Target, copper resistance protein NlpE from *Hymenobacter*: MSYRLLPAVVLGLGGLLWQLPASAQAPTAAPPAPLPPPTAPPADSSLQCATYAYLSFLIYDAESGPEPIVAEGVGGTLTLHPDGRFEQRLRIGLAPQTTVFERSGAYQLLSGNALRFSYLTKQNQPRTDRGTYRYDARQGALVITIEGFPAGSRSVYTLVAGAGEAAAAPPAK
Starting minibinder, 67 residues: QKIDLSLLTPETVKKILSLFKIKKKENPGLSEEEIYKSAIAEVFPDKSEKEKKDIFRFGVQYARNFE

Co-folded model of the target and the binder:
Amino acid sequence: MSYRLLPAVVLGLGGLLWQLPASAQAPTAAPPAPLPPPTAPPADSSLQCATYAYLSFLIYDAESGPEPIVAEGVGGTLTLHPDGRFEQRLRIGLAPQTTVFERSGAYQLLSGNALRFSYLTKQNQPRTDRGTYRYDARQGALVITIEGFPAGSRSVYTLVAGAGEAAAAPPAK
Amino acid sequence: QKIDLSLLTPETVKKILSLFKIKKKENPGLSEEEIYKSAIAEVFPDKSEKEKKDIFRFGVQYARNFE
Repeated sequence: MSYRLLPAVVLGLGGLLWQLPASAQAPTAAPPAPLPPPTAPPADSSLQCATYAYLSFLIYDAESGPEPIVAEGVGGTLTLHPDGRFEQRLRIGLAPQTTVFERSGAYQLLSGNALRFSYLTKQNQPRTDRGTYRYDARQGALVITIEGFPAGSRSVYTLVAGAGEAAAAPPAK
Repeated sequence: QKIDLSLLTPETVKKILSLFKIKKKENPGLSEEEIYKSAIAEVFPDKSEKEKKDIFRFGVQYARNFE
């Protein structure tokens, strides 16, 4: 009987081993699905490349019933680029306990509204976050659900398209 | 339900992660969930069982962001 805590610890807190078992998860080419023009309000499932502002961060787990834990002081941005890159700056907490998390990497939009974020941790270890998204083009509202630890737990982020890059054509500089 | 993020400072999260590594080595027969809960209980001995459970639920996912 052996419990391998390193894989689950990394998956639960560090995420290092979670990213390593799927060698196919670190391709250099991450061709995104064709993205709509920034000015077109697509059908409700077409995610636009934009900068989104974080509105909420909720955690659900399979063992604690239906009520989530709600983070306070959620802010920052998630930018999705047409070339398949993302930049995240997530702020959590109320002053003076505010913490900012930054990460960047590649994202993939997959069938069935699946998505993946692939990036390097601060220790330069590859990691892939897997989940789903739901997008409402009329409101510019984005909900991202990321699979968590233990199995059946998930993080839910609600975002809204930000000023300057929401659906609008990119500016000619 | 909201969680008190003043409890989950970078220092506190680092302590939980450090204890997890030690406890995993000492207790190879326990699940990772059990070991995390043990580490949280050691860092927060004065918290109720409900508070420690909420710290576990949020803290495991939140700690991913410290990596």

The structures and the verdicts on binding given here were all computed, the verdicts from how well each predicted interface scored, and none of it was measured.

The first step made the double mutation G29I/R64Q in the starting design, which served as the first reference. The binder's Gly29, in a loop, had no steady contact with the target. Its Arg64, on the third helix, lay against the target's Arg127 despite the like charge, formed a salt bridge with Asp129, and hydrogen-bonded through its backbone to Arg103 and Arg127. The pair is expected to hurt binding, and the reference stayed as it was. The model could not place the variant with confidence, so there are no new contacts to read. Glutamine has no charge to offer Asp129, which may be part of the cause, but the two mutations were not separated.

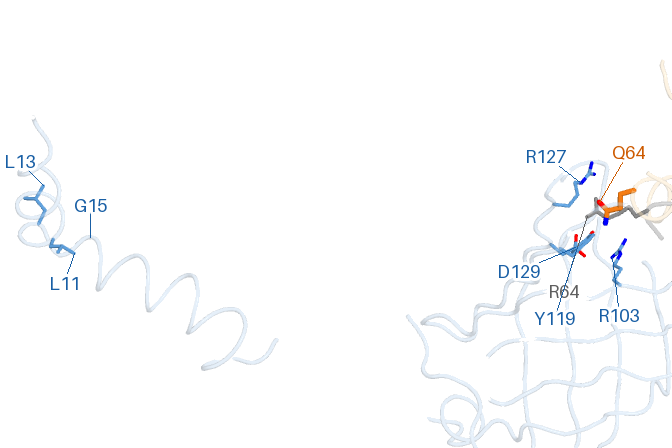
Close-up of R64Q, with the old side chain in gray, the new one in orange and the target's Leu11, Leu13, Gly15, Arg103, Tyr119, Arg127 and Asp129 in blue. Only one of the repeated predictions is pictured each time, with dashes for its possible hydrogen bonds; the text counts only contacts that most of the models share.

F66V came next, near the end of the third helix, where the binder's Phe66 rested on the target's Phe101. This mutation is expected to hurt, so Phe66 was kept. No reliable position emerged for the valine. A likely reason is that valine is smaller and has no aromatic ring to set against Phe101.

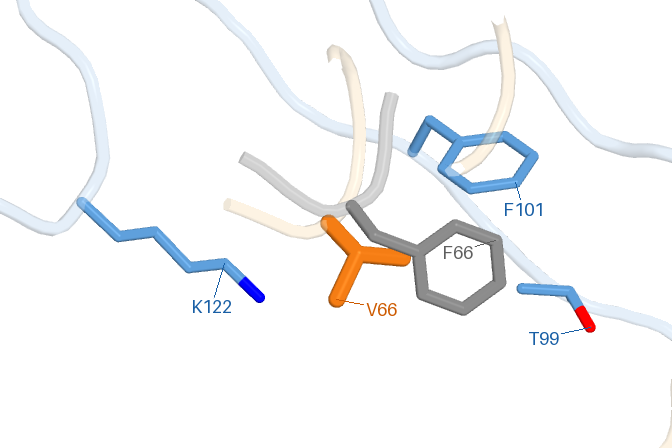
Close-up of F66V with the target's Thr99, Phe101 and Lys122.

The following step was K24Y, on the binder's first helix. Lys24 had lain against the target's Arg4. Tyrosine here is expected to hurt, and the reference did not change. The variant's pose was too uncertain to interpret, and the old contact does not explain the loss: two positive side chains side by side are not an obvious asset.

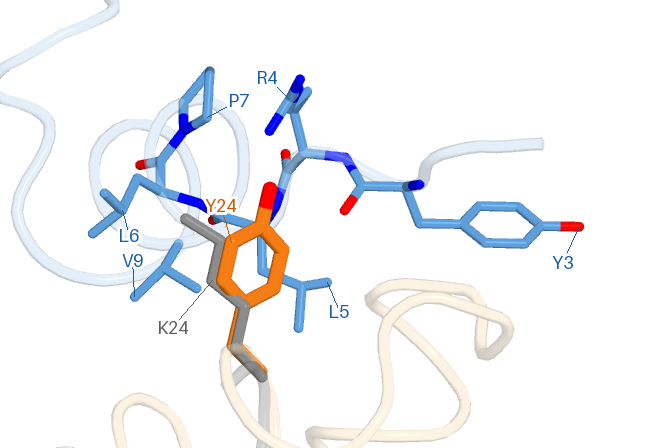
Close-up of K24Y, the variant laid onto the earlier design's pose, with the target's Tyr3, Arg4, Leu5, Leu6, Pro7 and Val9.

N65D altered the third helix one position before Phe66. The binder's Asn65 also touched the target's Phe101. Binding is expected to be hurt by the aspartate, and Asn65 remained. The prediction did not settle on a placement for the variant, but a negative charge is probably a poor partner for an aromatic ring like that of Phe101.

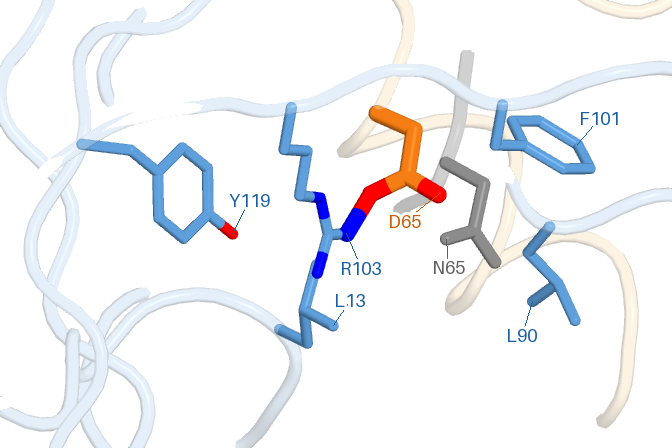
Close-up of N65D with the target's Leu13, Leu90, Phe101, Arg103 and Tyr119.

R57S/F66W changed two contact residues on the third helix together. The binder's Arg57 made a salt bridge with the target's Asp61, packed against Asp61, Ser64 and Ile69, and reached the backbone of Glu67 with a hydrogen bond. Phe66 sat on Phe101, as before. The combination is expected to hurt, and neither mutation was kept. Without a trustworthy pose, the blame cannot be divided. Serine is too short and uncharged to replace the arginine's salt bridge, which may have weighed on the result, while tryptophan at least kept an aromatic ring.

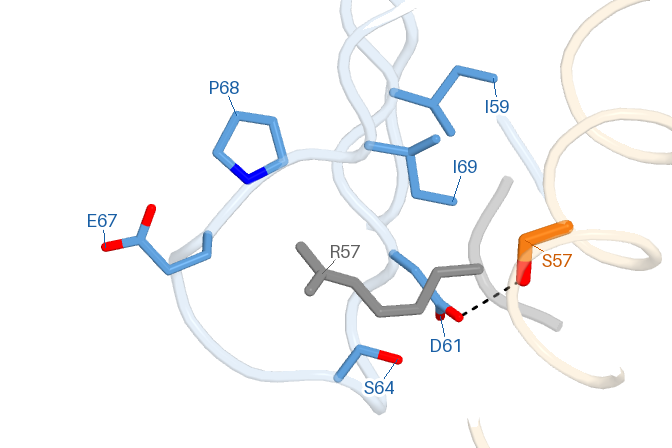
Close-up of R57S with the target's Ile59, Asp61, Ser64, Glu67, Pro68 and Ile69.

With E67G, the mutation fell on the binder's last residue, in the loop after the third helix. Glu67 was joined to the target's Lys122 by a hydrogen bond between the two backbones. Glycine is expected to hurt, and Glu67 stayed. The variant had no dependable pose. Glycine still has a backbone to offer, so its greater flexibility may have made that contact harder to hold.

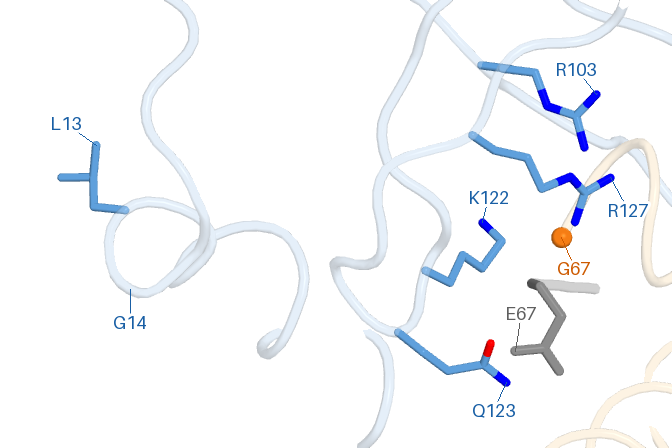
Close-up of E67G with the target's Leu13, Gly14, Arg103, Lys122, Gln123 and Arg127.

F66Q returned to the phenylalanine that covered the target's Phe101. Glutamine is of moderate size but polar. It too is expected to hurt, and the reference kept Phe66. Again the model offered no firm placement. Like valine, glutamine lacks an aromatic ring, and its polar end probably suits Phe101 poorly.

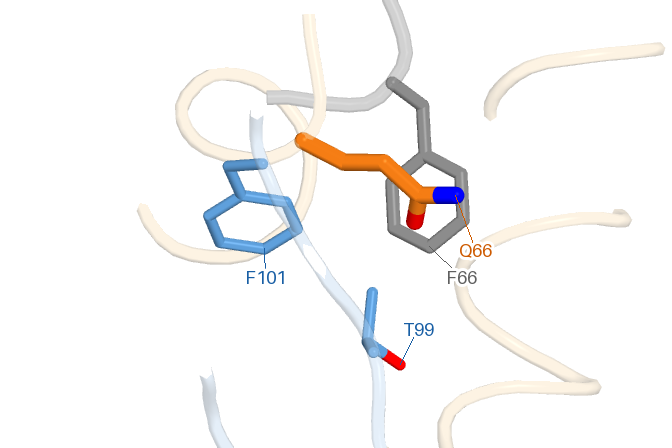
Close-up of F66Q with the target's Thr99 and Phe101.

L17E put a charged residue on the binder's first helix in place of Leu17, which had no steady contact with the target. The mutation is expected to hurt, and it was not carried forward. The interface offers no explanation, and the variant's own pose was unclear. One possibility is that the greasy leucine supported the binder's own fold, where a charge would be unwelcome.

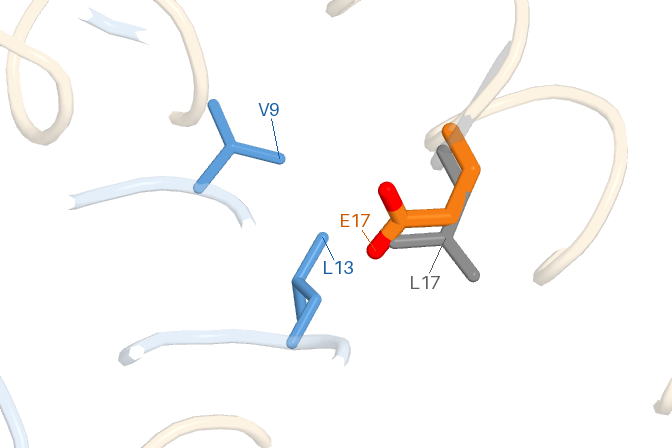
Close-up of L17E, the variant laid onto the earlier design's pose, with the target's Val9 and Leu13.

F20I/E67S paired a first-helix residue with the end of the chain. The binder's Phe20 had no steady contact with the target, whereas Glu67 held its backbone-to-backbone hydrogen bond with Lys122. Together the changes are expected to hurt, and both were dropped. The variant could not be positioned with any certainty, and nothing shows which mutation mattered more.

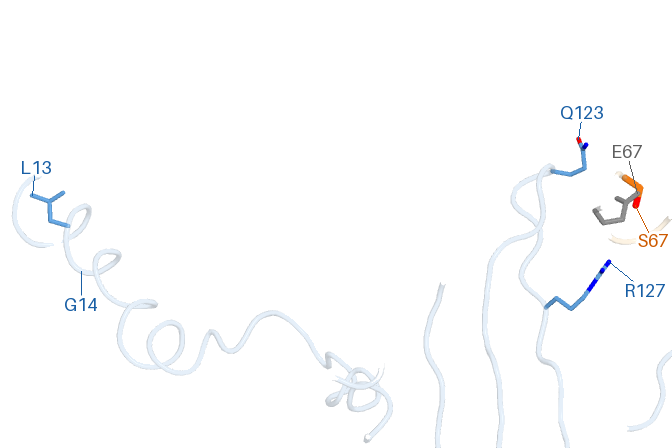
Close-up of E67S with the target's Leu13, Gly14, Gln123 and Arg127.

E32D/Y62M touched two helices. On the second, the binder's Glu32 lay against the target's Phe149; on the third, Tyr62 covered Ile92 and Phe101. The pair is expected to hurt, leaving the reference as it was. No clear pose came out for the variant. Aspartate is shorter than glutamate and methionine has no aromatic ring, so either change could have weakened a contact, and the step does not tell them apart.

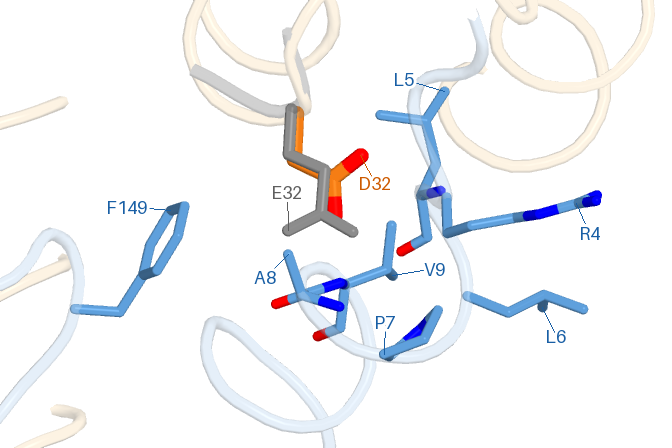
Close-up of E32D, the variant laid onto the earlier design's pose, with the target's Arg4, Leu5, Leu6, Pro7, Ala8, Val9 and Phe149.

I3F was made in the loop at the start of the binder, where Ile3 packed against the target's Ile69. The mutation is expected to help by a large margin, and Phe3 was carried into a new reference. Phe3 still covered Ile69 and gained a backbone-to-backbone hydrogen bond with Val70. The whole pose shifted, and the backbone of Glu67 now bonded to Arg103 instead of Lys122. Phenylalanine's larger hydrophobic surface probably suits Ile69 better, though the shift may have contributed.

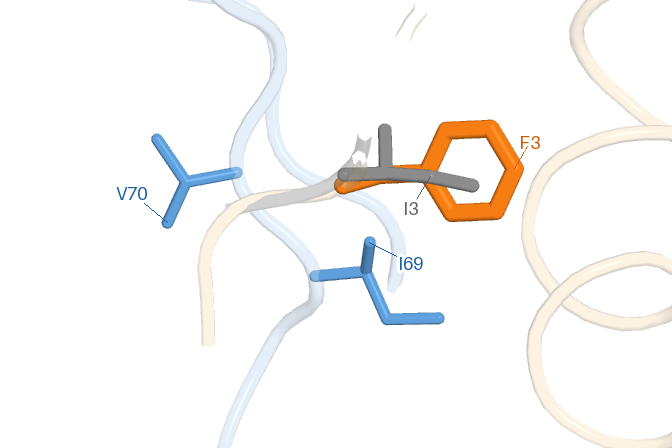
Close-up of I3F with the target's Ile69 and Val70.

T9S/E67Q was built on that reference. The binder's Thr9, in a loop, had no steady contact with the target. Glu67 now made a salt bridge with Arg127 as well as its backbone hydrogen bond to Arg103. The pair is expected to help, a plain gain, and both mutations were carried forward. Ser9 still touched nothing steadily, while Gln67 regained the backbone-to-backbone bond with Lys122 and gave up the salt bridge. The contacts do not account for the gain, and the two changes were never tested apart.

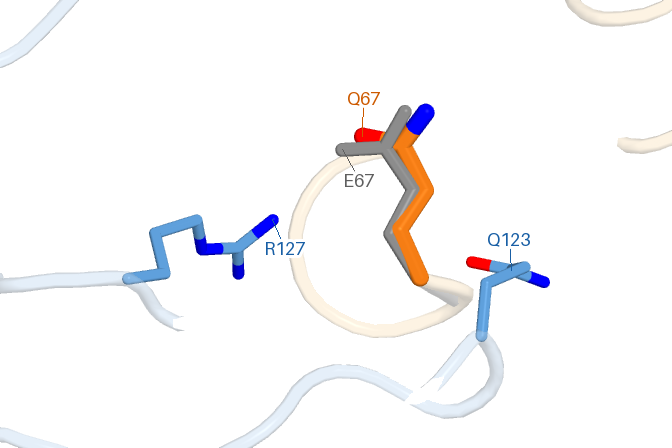
Close-up of E67Q with the target's Gln123 and Arg127.

Q61R placed a longer, charged side chain on the third helix. The binder's Gln61 had packed on the target's Ile59 and hydrogen-bonded to the backbone of Phe149. Arginine is expected to hurt badly, so Gln61 was retained. Yet Arg61 still lay on Ile59, with hydrogen bonds to the backbone of Gly148 and to Ser155, and the binder's Arg64 newly touched Phe149. These contacts look no poorer than the old ones and do not explain the drop; the added bulk and charge may carry a cost they do not show.

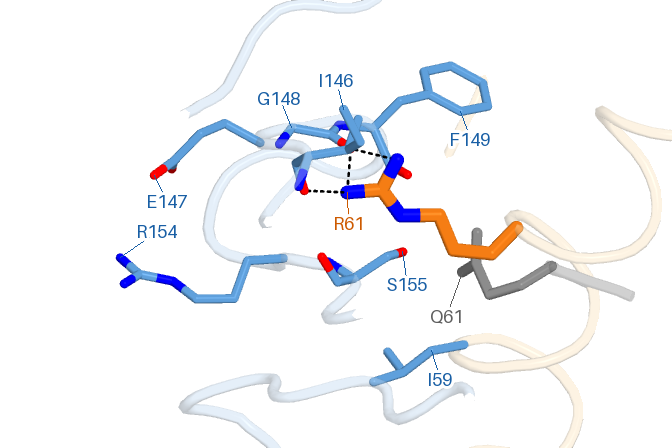
Close-up of Q61R with the target's Ile59, Ile146, Glu147, Gly148, Phe149, Arg154 and Ser155.

N65F went back to the third-helix asparagine that touched the target's Phe101. Phenylalanine is expected to help, again a plain gain, and it joined the reference. Phe65 packed on Phe57, Leu90, Phe101 and Arg103, although the binder's Phe58 lost its own contact with Phe57. A large hydrophobic ring probably suits this mostly greasy patch better than a small polar side chain.

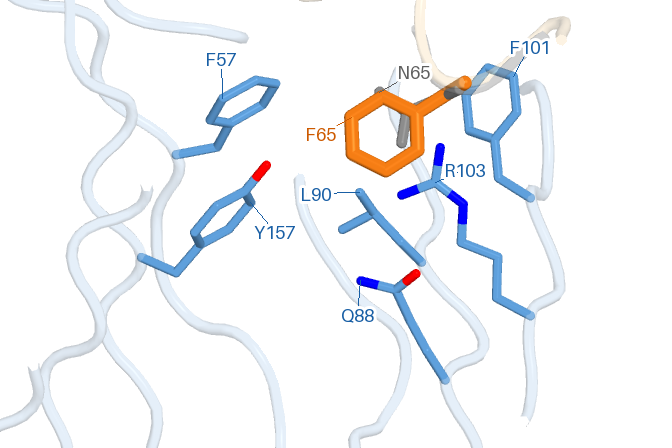
Close-up of N65F with the target's Phe57, Gln88, Leu90, Phe101, Arg103 and Tyr157.

A41D changed the second helix at Ala41, which had no steady contact with the target. It is expected to make little difference, and the alanine stayed. Asp41 made no steady contact either, which fits the flat result.

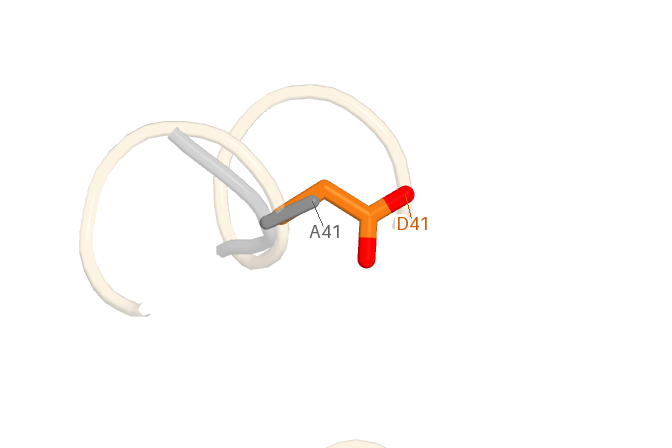
Close-up of A41D, where no target residue is close enough to be drawn.

F65Y added a hydroxyl group to the ring at position 65, which packed on the target's Phe57, Leu90, Phe101 and Arg103. The change is expected to be close to neutral, and Phe65 was kept. Tyr65 held on to Leu90, Phe101 and Arg103 and gained a hydrogen bond to Tyr157, but no longer touched Phe57. Elsewhere the binder's Asp54 came to rest on Ile69, and its Lys2 lost a salt bridge with Glu72. These gains and losses may roughly cancel.

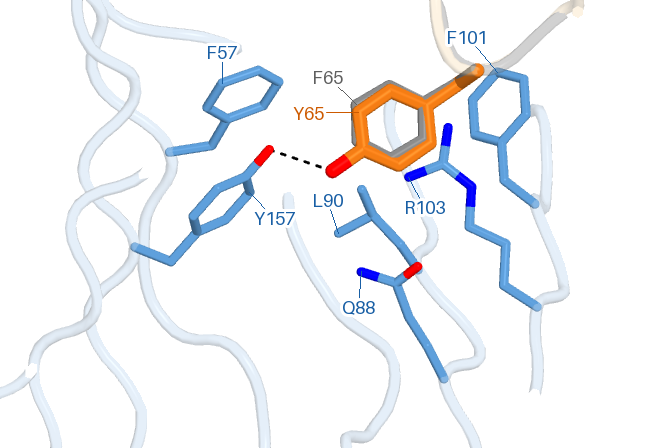
Close-up of F65Y with the target's Phe57, Gln88, Leu90, Phe101, Arg103 and Tyr157.

Q67Y put an aromatic residue at the end of the binder. Gln67 had a backbone-to-backbone hydrogen bond with the target's Lys122 and another hydrogen bond to Arg127. Tyrosine is expected neither to help nor to hurt noticeably, and Gln67 stayed. The pose shifted: Tyr67 packed on the target's Leu5, Val9 and Arg127, with a backbone hydrogen bond to Arg127, while the binder's Asp54 gained contact with Ile69 and its Tyr36 lost Phe149. New contacts at the chain end may have been offset by losses elsewhere.

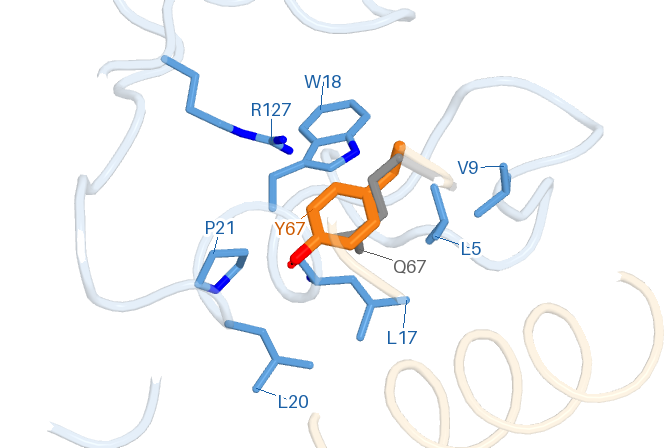
Close-up of Q67Y, the old binder laid onto the new pose, with the target's Leu5, Val9, Leu17, Trp18, Leu20, Pro21 and Arg127.

F56T replaced the third-helix phenylalanine that packed on the target's Pro150. Threonine is expected to hurt severely, and Phe56 was kept. Thr56 had no steady contact with the target. The smaller, more polar side chain probably could not replace the hydrophobic cover over Pro150.

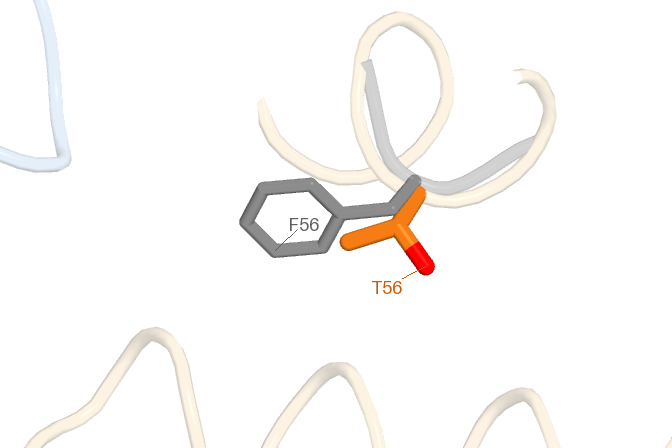
Close-up of F56T, the old binder laid onto the new pose, where no target residue is close enough to be drawn.

The best design overall was therefore the reference carrying I3F, T9S, N65F and E67Q, which is expected to bind far better than the starting design.

Best design: QKFDLSLLSPETVKKILSLFKIKKKENPGLSEEEIYKSAIAEVFPDKSEKEKKDIFRFGVQYARFFQ

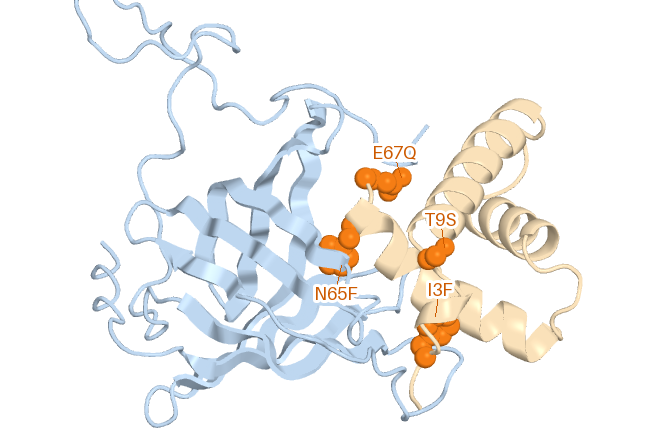
The whole final complex, with the target in pale blue, the binder in pale orange and the side chains that differ from the start as orange spheres.

What this target wants from a binder, as far as the predictions go, is a greasy, largely aromatic face with a few well-placed polar contacts around it. The third helix carries most of that face. Position 65 favors a large aromatic side chain over Phe57, Leu90, Phe101 and Arg103: phenylalanine and tyrosine came out about equal, asparagine was weaker, and aspartate was worse still in the starting design. Position 66, also facing Phe101, favors phenylalanine over valine or glutamine; tryptophan was tried only alongside R57S, so its own effect is open. Position 56 needs a hydrophobic side chain against Pro150, and threonine is a change to avoid. At the start of the chain, phenylalanine at position 3 is favored over isoleucine against Ile69.

The polar positions call for more caution. Keeping Arg57 near Asp61 and Arg64 near Asp129 makes sense on charge, but each was replaced only in a pair, so the predictions do not prove either essential. Glu32 and Tyr62 carry the same doubt. Gln61 is best left alone, since arginine did much worse there despite making plausible contacts. At position 67, where the backbone does much of the work, glycine is disfavored; glutamine arrived together with T9S, and tyrosine matched it.

Residues away from the interface differ as well. Aspartate at position 41 was tolerated, while glutamate at position 17 was not, so a position without target contacts is not automatically free to change. The predictions favor filling the greasy patch around Phe101 and Ile69 with aromatic rings, keeping negative charge away from Phe101, and not judging a mutation by its new contacts alone.